The binder covered a surface of tRNA glutamyl-Q(34) synthetase GluQRS made up of one face of a helix, the loops beside it and an outlying acidic spot. It was a minibinder of 75 residues, and at the start its first helix supplied most of the contacts.

Target sequence: MVVTRFAPSPNGSLHLGHAYSAIVAHDIAKERGGRFLLRIEDIDGDRSLPDKPDEFREDLAWLGLEWEEVPAQSTRLESYEEVARDLLHRGLLYPCTCTRKEINALKPRMGPDGAIYPGTCKGRSLVMDKPVALRLDSDRAMAELGELFWEDENNGTQIADPRIFGDVVLVRKDAPASYHLAATLDDAADGVTLVPRGQDLFAMTHIHRVLQELLHLPVPHWHHHPILIGEDDQKLAKRRNSPSLADRRAKGEDGRELAERIRRGEFPAGITLASA

Starting binder sequence: NKKKLRKLRKKIYRYARKLMYADYAIEDLIERLKNGGSEDSEELREELRDKLKYFEKFLKKFKKAKKEYKEAKKE

In silico complex, binder last:
């Protein structure tokens, strides 16, 4: 059975790009006789805007979507910590006190998501008075696992190689577990079998696939879809002046008509789907 | 009050991270002392003493920050 999800963070309102992602995930599940889940990714409760989860539900209903809900991330925080402790005790994490400025000052190689951590803290004694994050030892992880594959419906079979990111932070110094750890654990716990998401997150799958193997989790298939961009090729969800779905609803726009236009690839002027 | 709660929550996570690593380091040192024979055992014991003091220091800070967070949340 196909199980997809839409997993928004309640840090702000949803926009047209989120609508596209939700519709893709919903339609795949419906067309294949499966389930479409909503997961509120409120991993840091103090950063969550309390009115946004209900606003999201109103947005999805306005678009004509039907969904099932699973527990929000704020209810799962202890389980993320337990898994992080397990990885640490297996020697797969190491402590890091580097700041973003310190890393950038070393002029590191650049990967798909920015600077590749050069390993400054790996194998060194900690300065005990600084805040500490925990990083994945990707070399050790890959040495233990051998060759891994993951499947994407649009991009075919991929070879997992988390080293293109370097040693990513899995446990942040002053916040809950990272997106990589939380999303991977949640998809397994929720029985997600197909992960639809924007192509901008394609490379992150390498990390998630490795985590699934290290933690003995079920491995889903992926469906990376094009993202919406403006005339300057920037991700539309990041633009300050883009109307939210709530703004469009308040102005009296018909959500079902908007959803049908989105399904046909019809977007406001200057907005297109990126090819890669 | 919202600003105070955010600062306390960040402290709670910072102490939790230090405690998580310290707990691992203590367990590792104890295991090495059990299995390591006579070589450098006094160095390992001194390091263990240092990590235990570190753990106690941040455990106290962690508990205090959690108590302060609970008190501030009631306001």
């Amino acid at each position: 059975m196909v199980v997809t999800r839409f997993a928004p963070s309640p840090n702000g309102s949803l926009h047209l790009g989120h609508a596209y992602s939700a519709i893709v995930a919903h339609d795949i599940a419906k067309e294949r006789g499966g389930r479409f889940l909503l997961r509120i990714e409120d991993i840091d409760g103090d950063r969550s805007l309390p009115d946004k989860p209900d606003e999201f539900r109103e947005d999805l209903a306005w678009l004509g979507l039907e969904w099932e809900e699973v527990p929000a991330q704020s209810t799962r925080l202890e389980s993320y910590e337990e898994v992080a402790r397990d990885l640490l005790h297996r020697g797969l994490l190491y402590p890091c006190t580097c700041t973003r400025k310190e890393i950038n000052a070393l002029k590191p190689r650049m990967g798909p998501d920015g600077a590749i951590y050069p390993g400054t803290c790996k194998g060194r004694s900690l300065v005990m008075d600084k805040p500490v994050a925990l990083r994945l030892d990707s070399d050790r992880a890959m040495a233990e696992l051998g060759e891994l594959f993951w499947e994407d419906e649009n991009n075919g079979t991929q070879i997992a190689d988390p080293r293109i990111f370097g040693d990513v932070v899995l446990v942040r110094k002053d916040a809950p577990a990272s997106y990589h750890l939380a999303a991977t654990l949640d998809d397994a716990a929720d029985g997600v079998t197909l992960v639809p998401r924007g192509q901008d997150l394609f490379a992150m799958t390498h990390i998630h696939r490795v985590l699934q193997e290290l933690l003995h989790l079920p491995v889903p298939h992926w469906h990376h879809h094009p993202i919406l961009i403006g005339e300057d090729d920037q991700k539309l969800a990041k633009r300050r002046n883009s109307p939210s779905l709530a703004d469009r609803r308040a102005k009296g726009e018909d959500g079902r008509e908007l959803a049908e236009r989105i399904r046909r690839g019809e977007f406001p002027a200057g907005i297109t789907l990126a090819s890669a | 009050n919202k600003k105070k709660l955010r600062k306390l929550r960040k402290k709670i996570y910072r102490y939790a991270r230090k405690l998580m690593y310290a707990d691992y380091a203590i367990e590792d040192l104890i295991e090495r002392l059990k299995n390591g024979g006579s070589e450098d055992s006094e160095e390992l014991r001194e390091e263990l003493r240092d990590k235990l003091k570190y753990f106690e220091k941040f455990l106290k800070k962690f508990k205090k920050a959690k108590k302060e967070y609970k008190e501030a949340k009631k306001e």

All structures and effects on binding were computed, and none was tested experimentally. Replacements refer to the binder and were made on the current lead, initially the starting sequence.

Design 1 combined p.Leu5Asn, p.Tyr13Val and p.Asp23Ser. Leu5 had no steady partner, Tyr13 lay against the target's Asp174, Ala175 and Pro176, and Asp23 grazed target His89. Predicted binding moved sharply downward from the current lead. The variant could not be placed reliably, and no single replacement could yet be blamed.

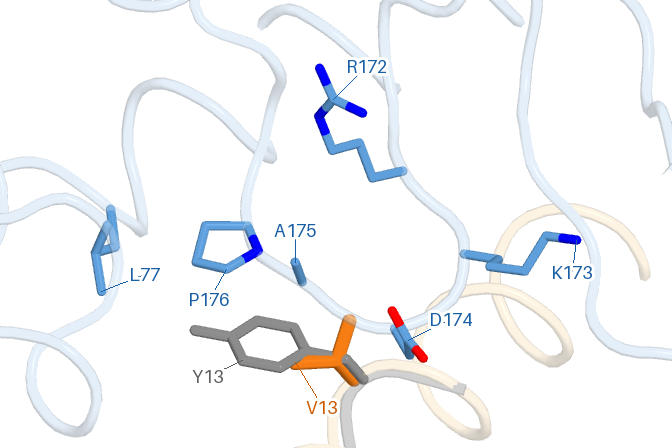
Binder p.Tyr13Val laid onto the earlier pose, with the old side chain gray, the new one orange and target residues, including Asp174, Ala175 and Pro176, blue. Dashes in these pictures mark polar contacts in a single prediction; only those that persist from model to model count as bonds in the text.

Design 2 made p.Tyr13Val alone, at the same loop contact. In the modeled comparison, the current lead held a large advantage. Again no dependable pose emerged, suggesting that a short, branched valine could not replace the broad ring lying on the loop.

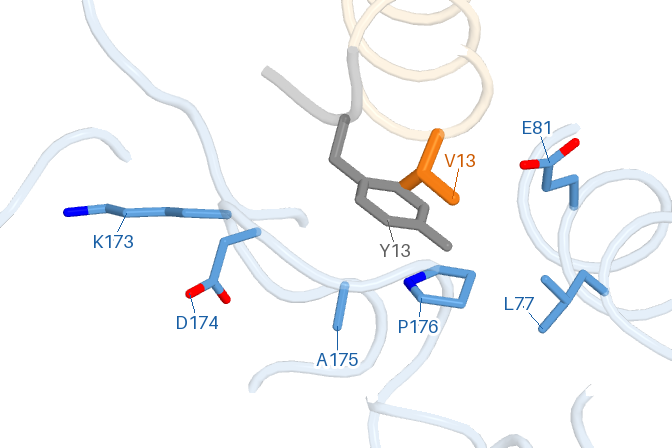
Binder p.Tyr13Val beside target Asp174, Ala175 and Pro176.

Design 3 joined p.Tyr13Asp at that loop with p.Tyr24Phe and p.Lys57His. Tyr24 had rested on target Leu88 and His89, while Lys57 brushed target Asp129. Were these replacements made, binding would be expected to suffer severely. The binder's placement became uncertain. An aspartate facing target Asp174 plausibly added repulsion to the loss of the ring, although its effect was not isolated.

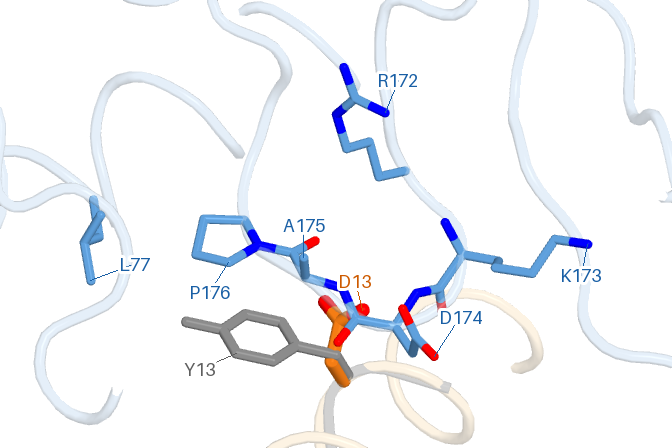
Binder p.Tyr13Asp laid onto the earlier pose, near target Asp174, Ala175 and Pro176.

Design 4 introduced p.Asp23Ala, where the aspartate had only skimmed target His89. The computed verdict was severe impairment. No trustworthy pose remained, a result that so faint a contact did not explain.

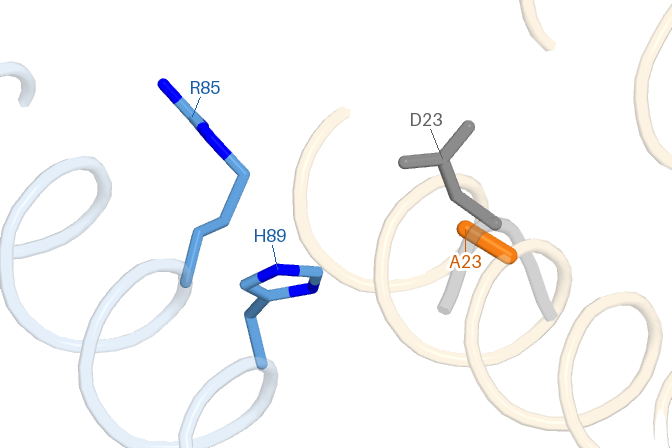
Binder p.Asp23Ala near target Arg85 and His89.

Design 5 carried p.Lys2Glu, p.Arg17Asn and p.Tyr24His. Lys2 had no regular contact, and Tyr24 met target Leu88 and His89. Arg17 formed a salt bridge with target Glu81, lay along Val171 to Lys173 and hydrogen-bonded to that loop's backbone. The set greatly weakened predicted affinity. Asn17 still bonded to the loop but missed Glu81, His24 kept only Leu88, and binder Arg14 lost its salt bridge to target Asp174. Asparagine may have been too short to link the target's helix and loop.

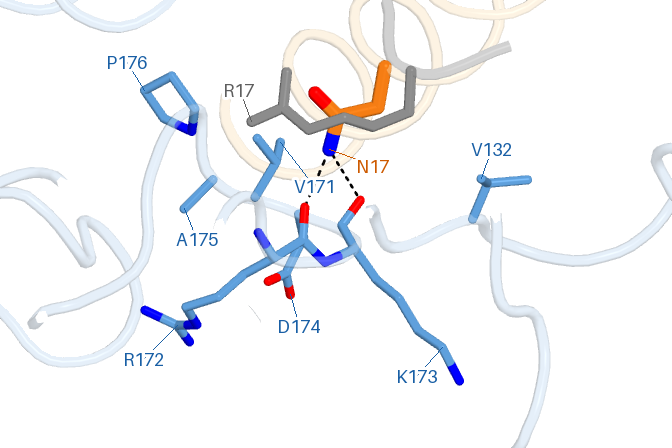
Binder p.Arg17Asn beside the target loop from Val171 to Pro176.

Design 6 combined p.Arg9Phe, p.Met20Tyr and p.Tyr54Arg. Arg9 had paired with target Asp46, Met20 lay on target Arg85 and Leu88, and Tyr54 touched target Met128. The direction of modeled binding was steeply downward. No reliable complex was found. A lost charge pair or crowding against the target helix could have contributed.

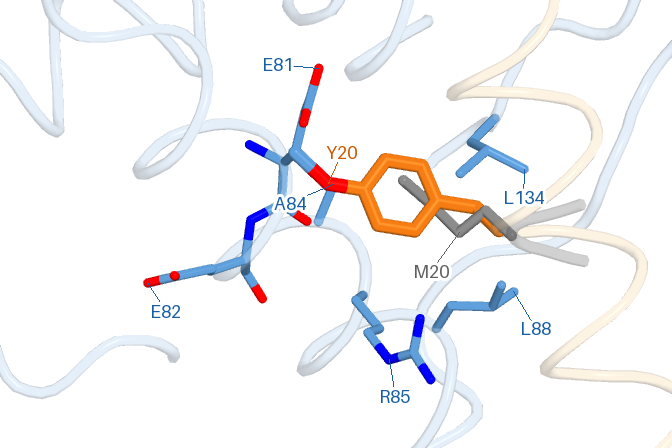
Binder p.Met20Tyr near target Ala84, Arg85 and Leu88.

Design 7 brought together p.Leu5Arg, p.Lys10Arg and p.Tyr21Glu. Leu5 lacked a partner, Lys10 leaned on target Asp174, and Tyr21 met target Pro95 and Leu126. Against this variant, the predicted advantage lay heavily with the current lead. The model gave no convincing pose, perhaps because a charged glutamate suited the ring's nonpolar surroundings poorly.

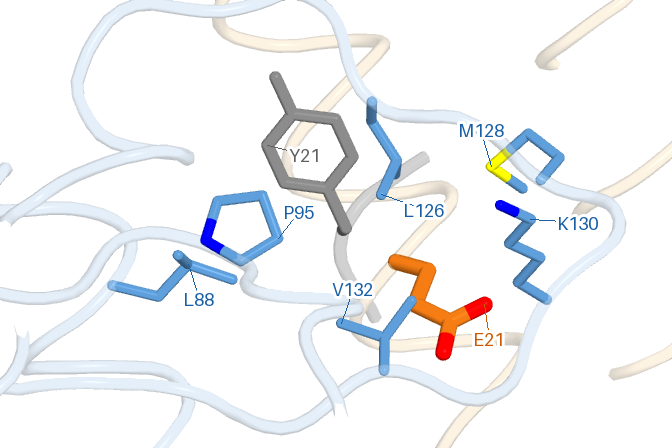
Binder p.Tyr21Glu among target Pro95, Leu126 and Val132.

Design 8 made p.Ala22Leu, at a position with no persistent target contact. With this replacement, the model suggested, binding would probably improve. Leu22 reached target Met128, and binder Phe58 also settled against it. The longer hydrophobic side chain apparently helped enclose the methionine. This design became the current lead.

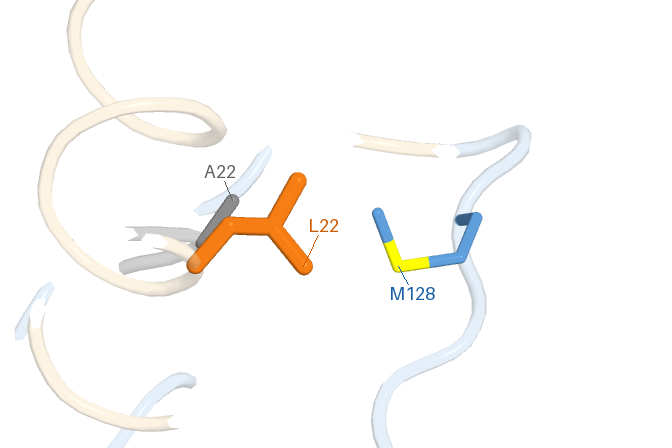
Binder p.Ala22Leu beside target Met128.

Design 9 added p.Arg6Ala, p.Lys10Leu and p.Tyr13Pro. In the current lead, Arg6 formed a salt bridge with target Asp46, while Lys10 and Tyr13 met the target loop at Asp174. The predicted verdict was a large impairment. Ala6 lost contact, Leu10 and Pro13 touched only Asp174, and the salt bridges from binder Arg9 and Arg14 disappeared. Proline, which lacks a backbone amide hydrogen, may have disturbed the helix besides removing the aromatic surface.

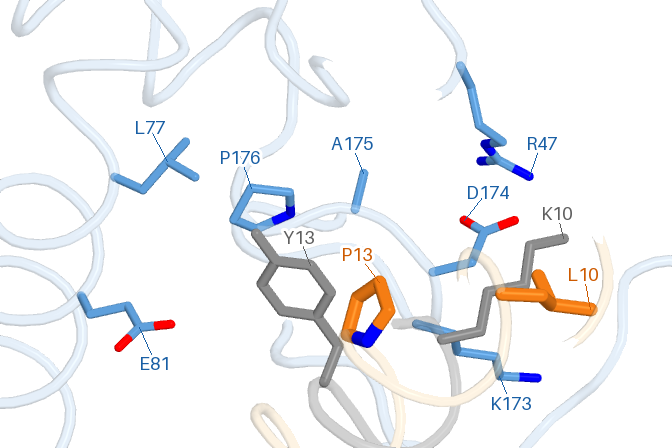
Binder p.Tyr13Pro and p.Lys10Leu near target Asp174, Ala175 and Pro176.

Design 10 introduced p.Tyr54His, where the tyrosine had rested on target Met128. It left predicted affinity about as it was. His54 kept the contact, and binder Lys18 also met Met128, so a smaller ring seemed sufficient. The replacement was not carried forward.

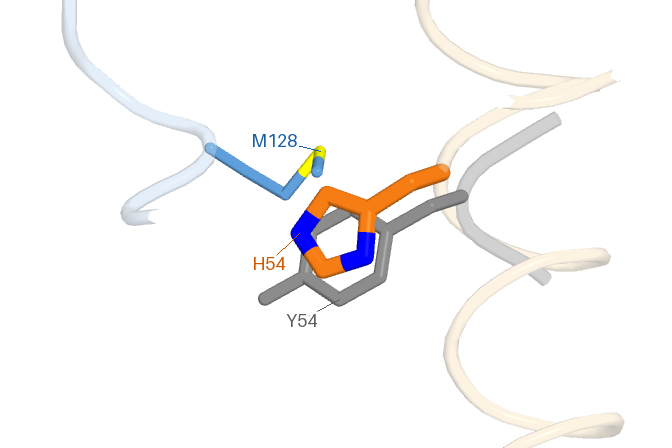
Binder p.Tyr54His beside target Met128.

Design 11 made p.Met20Arg, at a methionine that now sat against target Ala84 and Leu88. Computed binding fell sharply. The binder found no dependable placement, possibly because arginine brought a positive charge onto a nonpolar patch beside target Arg85.

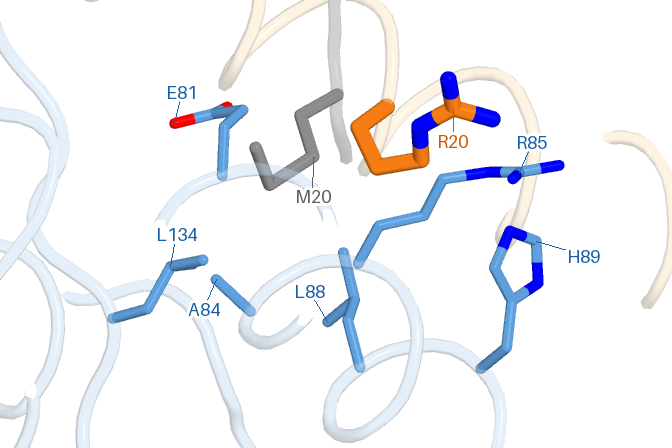
Binder p.Met20Arg near target Ala84, Arg85 and Leu88.

Design 12 combined p.Met20Leu, p.Tyr24His and p.Tyr54His. Met20 and Tyr24 had shared target Leu88, while Tyr54 touched target Met128. The modeled comparison strongly favored the current lead. Leu20 met target Arg85 and Leu88, both histidines kept the old contacts, His24 added a bond to the Leu88 backbone, and binder Asp23 paired with Arg85. These contacts did not account for the loss, though the neutrality of p.Tyr54His alone pointed toward positions 20 and 24.

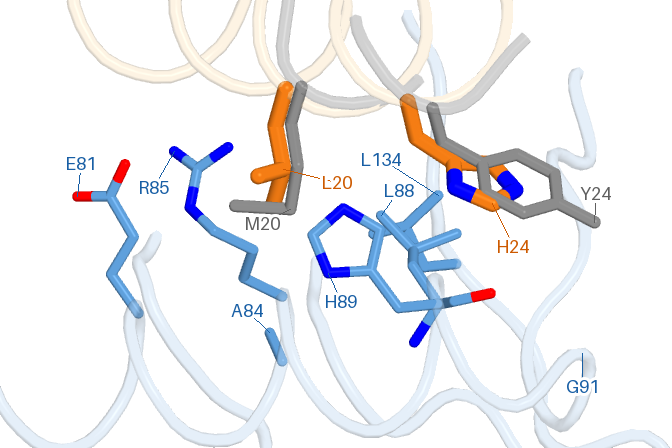
Binder p.Met20Leu and p.Tyr24His along target Arg85, Leu88 and His89.

Design 13 introduced p.Arg6Tyr, at an arginine paired with target Asp46. Were it made, binding would be expected to stay much the same. Tyr6 touched Asp46 without a salt bridge, while binder Lys10 gained one with target Asp174. The charge at position 6 thus seemed dispensable or compensated. The current lead kept Arg6.

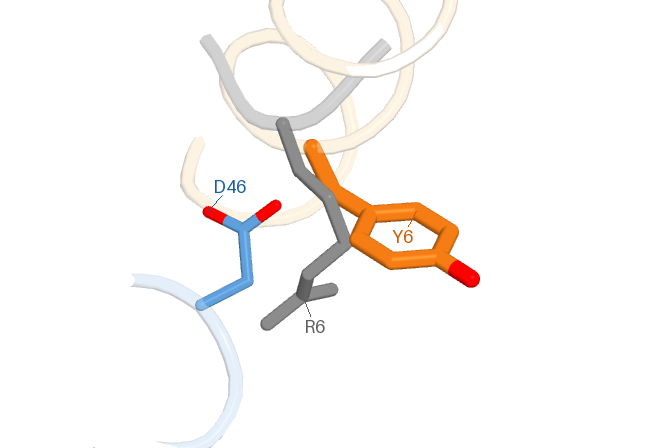
Binder p.Arg6Tyr beside target Asp46.

Design 14 made p.Met20Phe, at the contact with target Ala84 and Leu88. The modeled verdict was impairment. Phe20 additionally reached target Glu81, Arg85 and Leu134, and binder Asp23 paired with Arg85. Wider contact evidently did not ensure a better fit, and flexible methionine may have followed the helix surface more comfortably than a rigid ring.

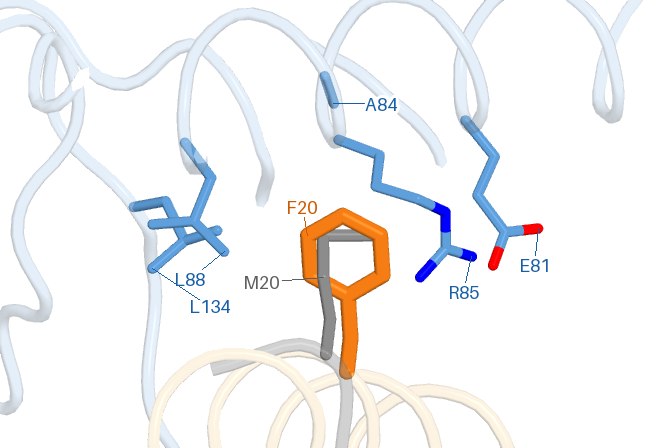
Binder p.Met20Phe among target Glu81, Ala84, Arg85, Leu88 and Leu134.

Design 15 carried p.Arg17His, p.Glu47Leu and p.Lys51Ala. Arg17 had linked target Glu81 to the loop around Arg172, whereas Glu47 and Lys51, on the binder's second helix, had no lasting contacts. Together the replacements improved predicted affinity. His17 hydrogen-bonded to Glu81 and the Arg172 backbone, Leu47 lay against target Leu126 and Met128, and Ala51 also met Met128, which binder Phe58 no longer touched. Exchanging charged side chains for nonpolar ones probably suited this hydrophobic loop while histidine preserved the link, but individual credit could not be assigned. All three entered the current lead.

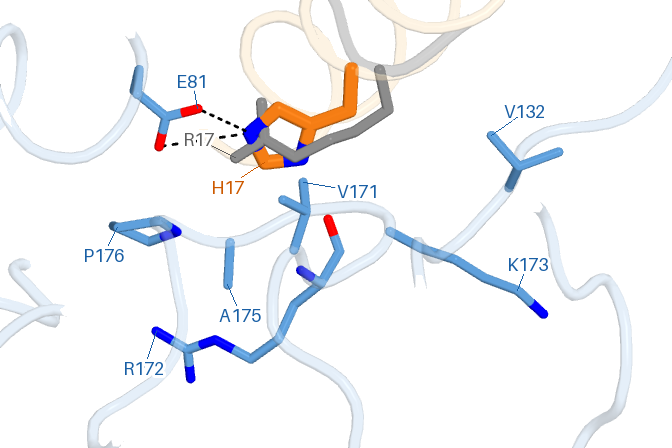
Binder p.Arg17His near target Glu81, Val171 and Arg172.

Design 16 combined p.His17Gln, p.Tyr21Trp and p.Tyr54Trp. His17 had spanned target Glu81 and Arg172, and Tyr54 touched target Met128 and Asp129. Tyr21 nestled among target Pro95, Val127, Val132 and Leu134, bonding to the Val127 backbone. Predicted binding turned steeply downward. Gln17 bonded only to the target's Val132 backbone, Trp21 shifted toward target Leu88 and Tyr94 without the hydrogen bond, and Trp54 kept the same partners. Losing Glu81 and overfilling the tyrosine's niche were both plausible causes.

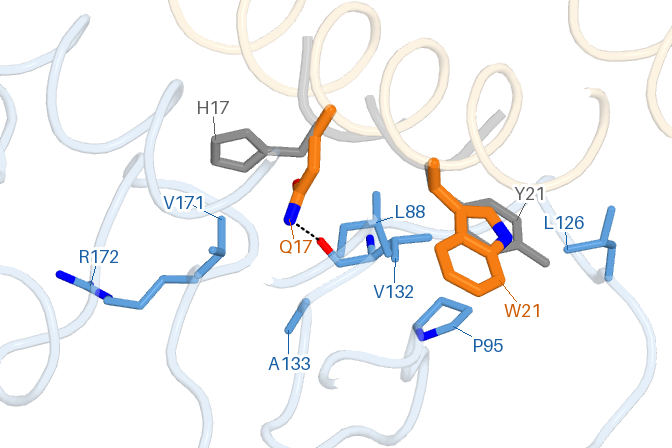
Binder p.Tyr21Trp and p.His17Gln near target Leu88, Pro95, Val132 and Arg172.

The best overall was design 15, carrying p.Arg17His, p.Ala22Leu, p.Glu47Leu and p.Lys51Ala. Its interface was modeled with confidence, and its predicted binding was far better than that of the start.

Final binder sequence: NKKKLRKLRKKIYRYAHKLMYLDYAIEDLIERLKNGGSEDSEELRELLRDALKYFEKFLKKFKKAKKEYKEAKKE

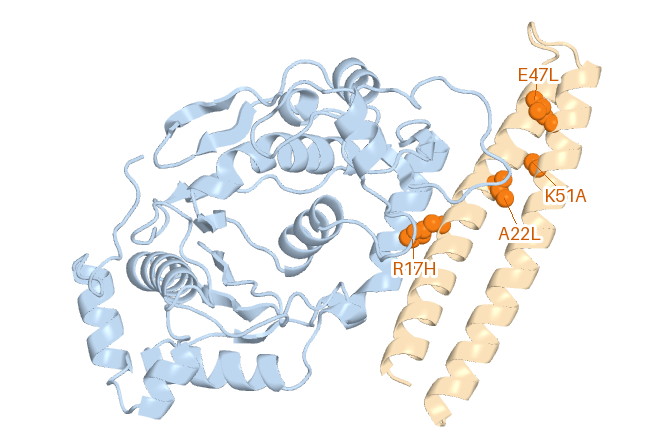
The final complex, with the target pale blue, the binder pale orange and side chains differing from the start as orange spheres.

The predictions favored a binder whose first helix carried the interface. Position 13 needed a broad side chain such as tyrosine against the target loop from Asp174 to Pro176. Position 17 fared best with arginine or histidine reaching both target Glu81 and the loop backbone, and position 20 with methionine on the target helix. Tyrosines at 21 and 24 and arginines at 9 and 14, facing the target's aspartates, appeared worth keeping, although none was replaced alone. Gains came with nonpolar side chains around target Met128: Leu22 by itself, then Leu47 and Ala51 together with His17. Position 6 tolerated tyrosine and position 54 histidine.

The predictions argued against valine, aspartate or proline at position 13, against charge or a rigid ring at 20 and, less certainly, against glutamate or tryptophan at 21. They also favored retaining binder Asp23, despite how little of the target it touched.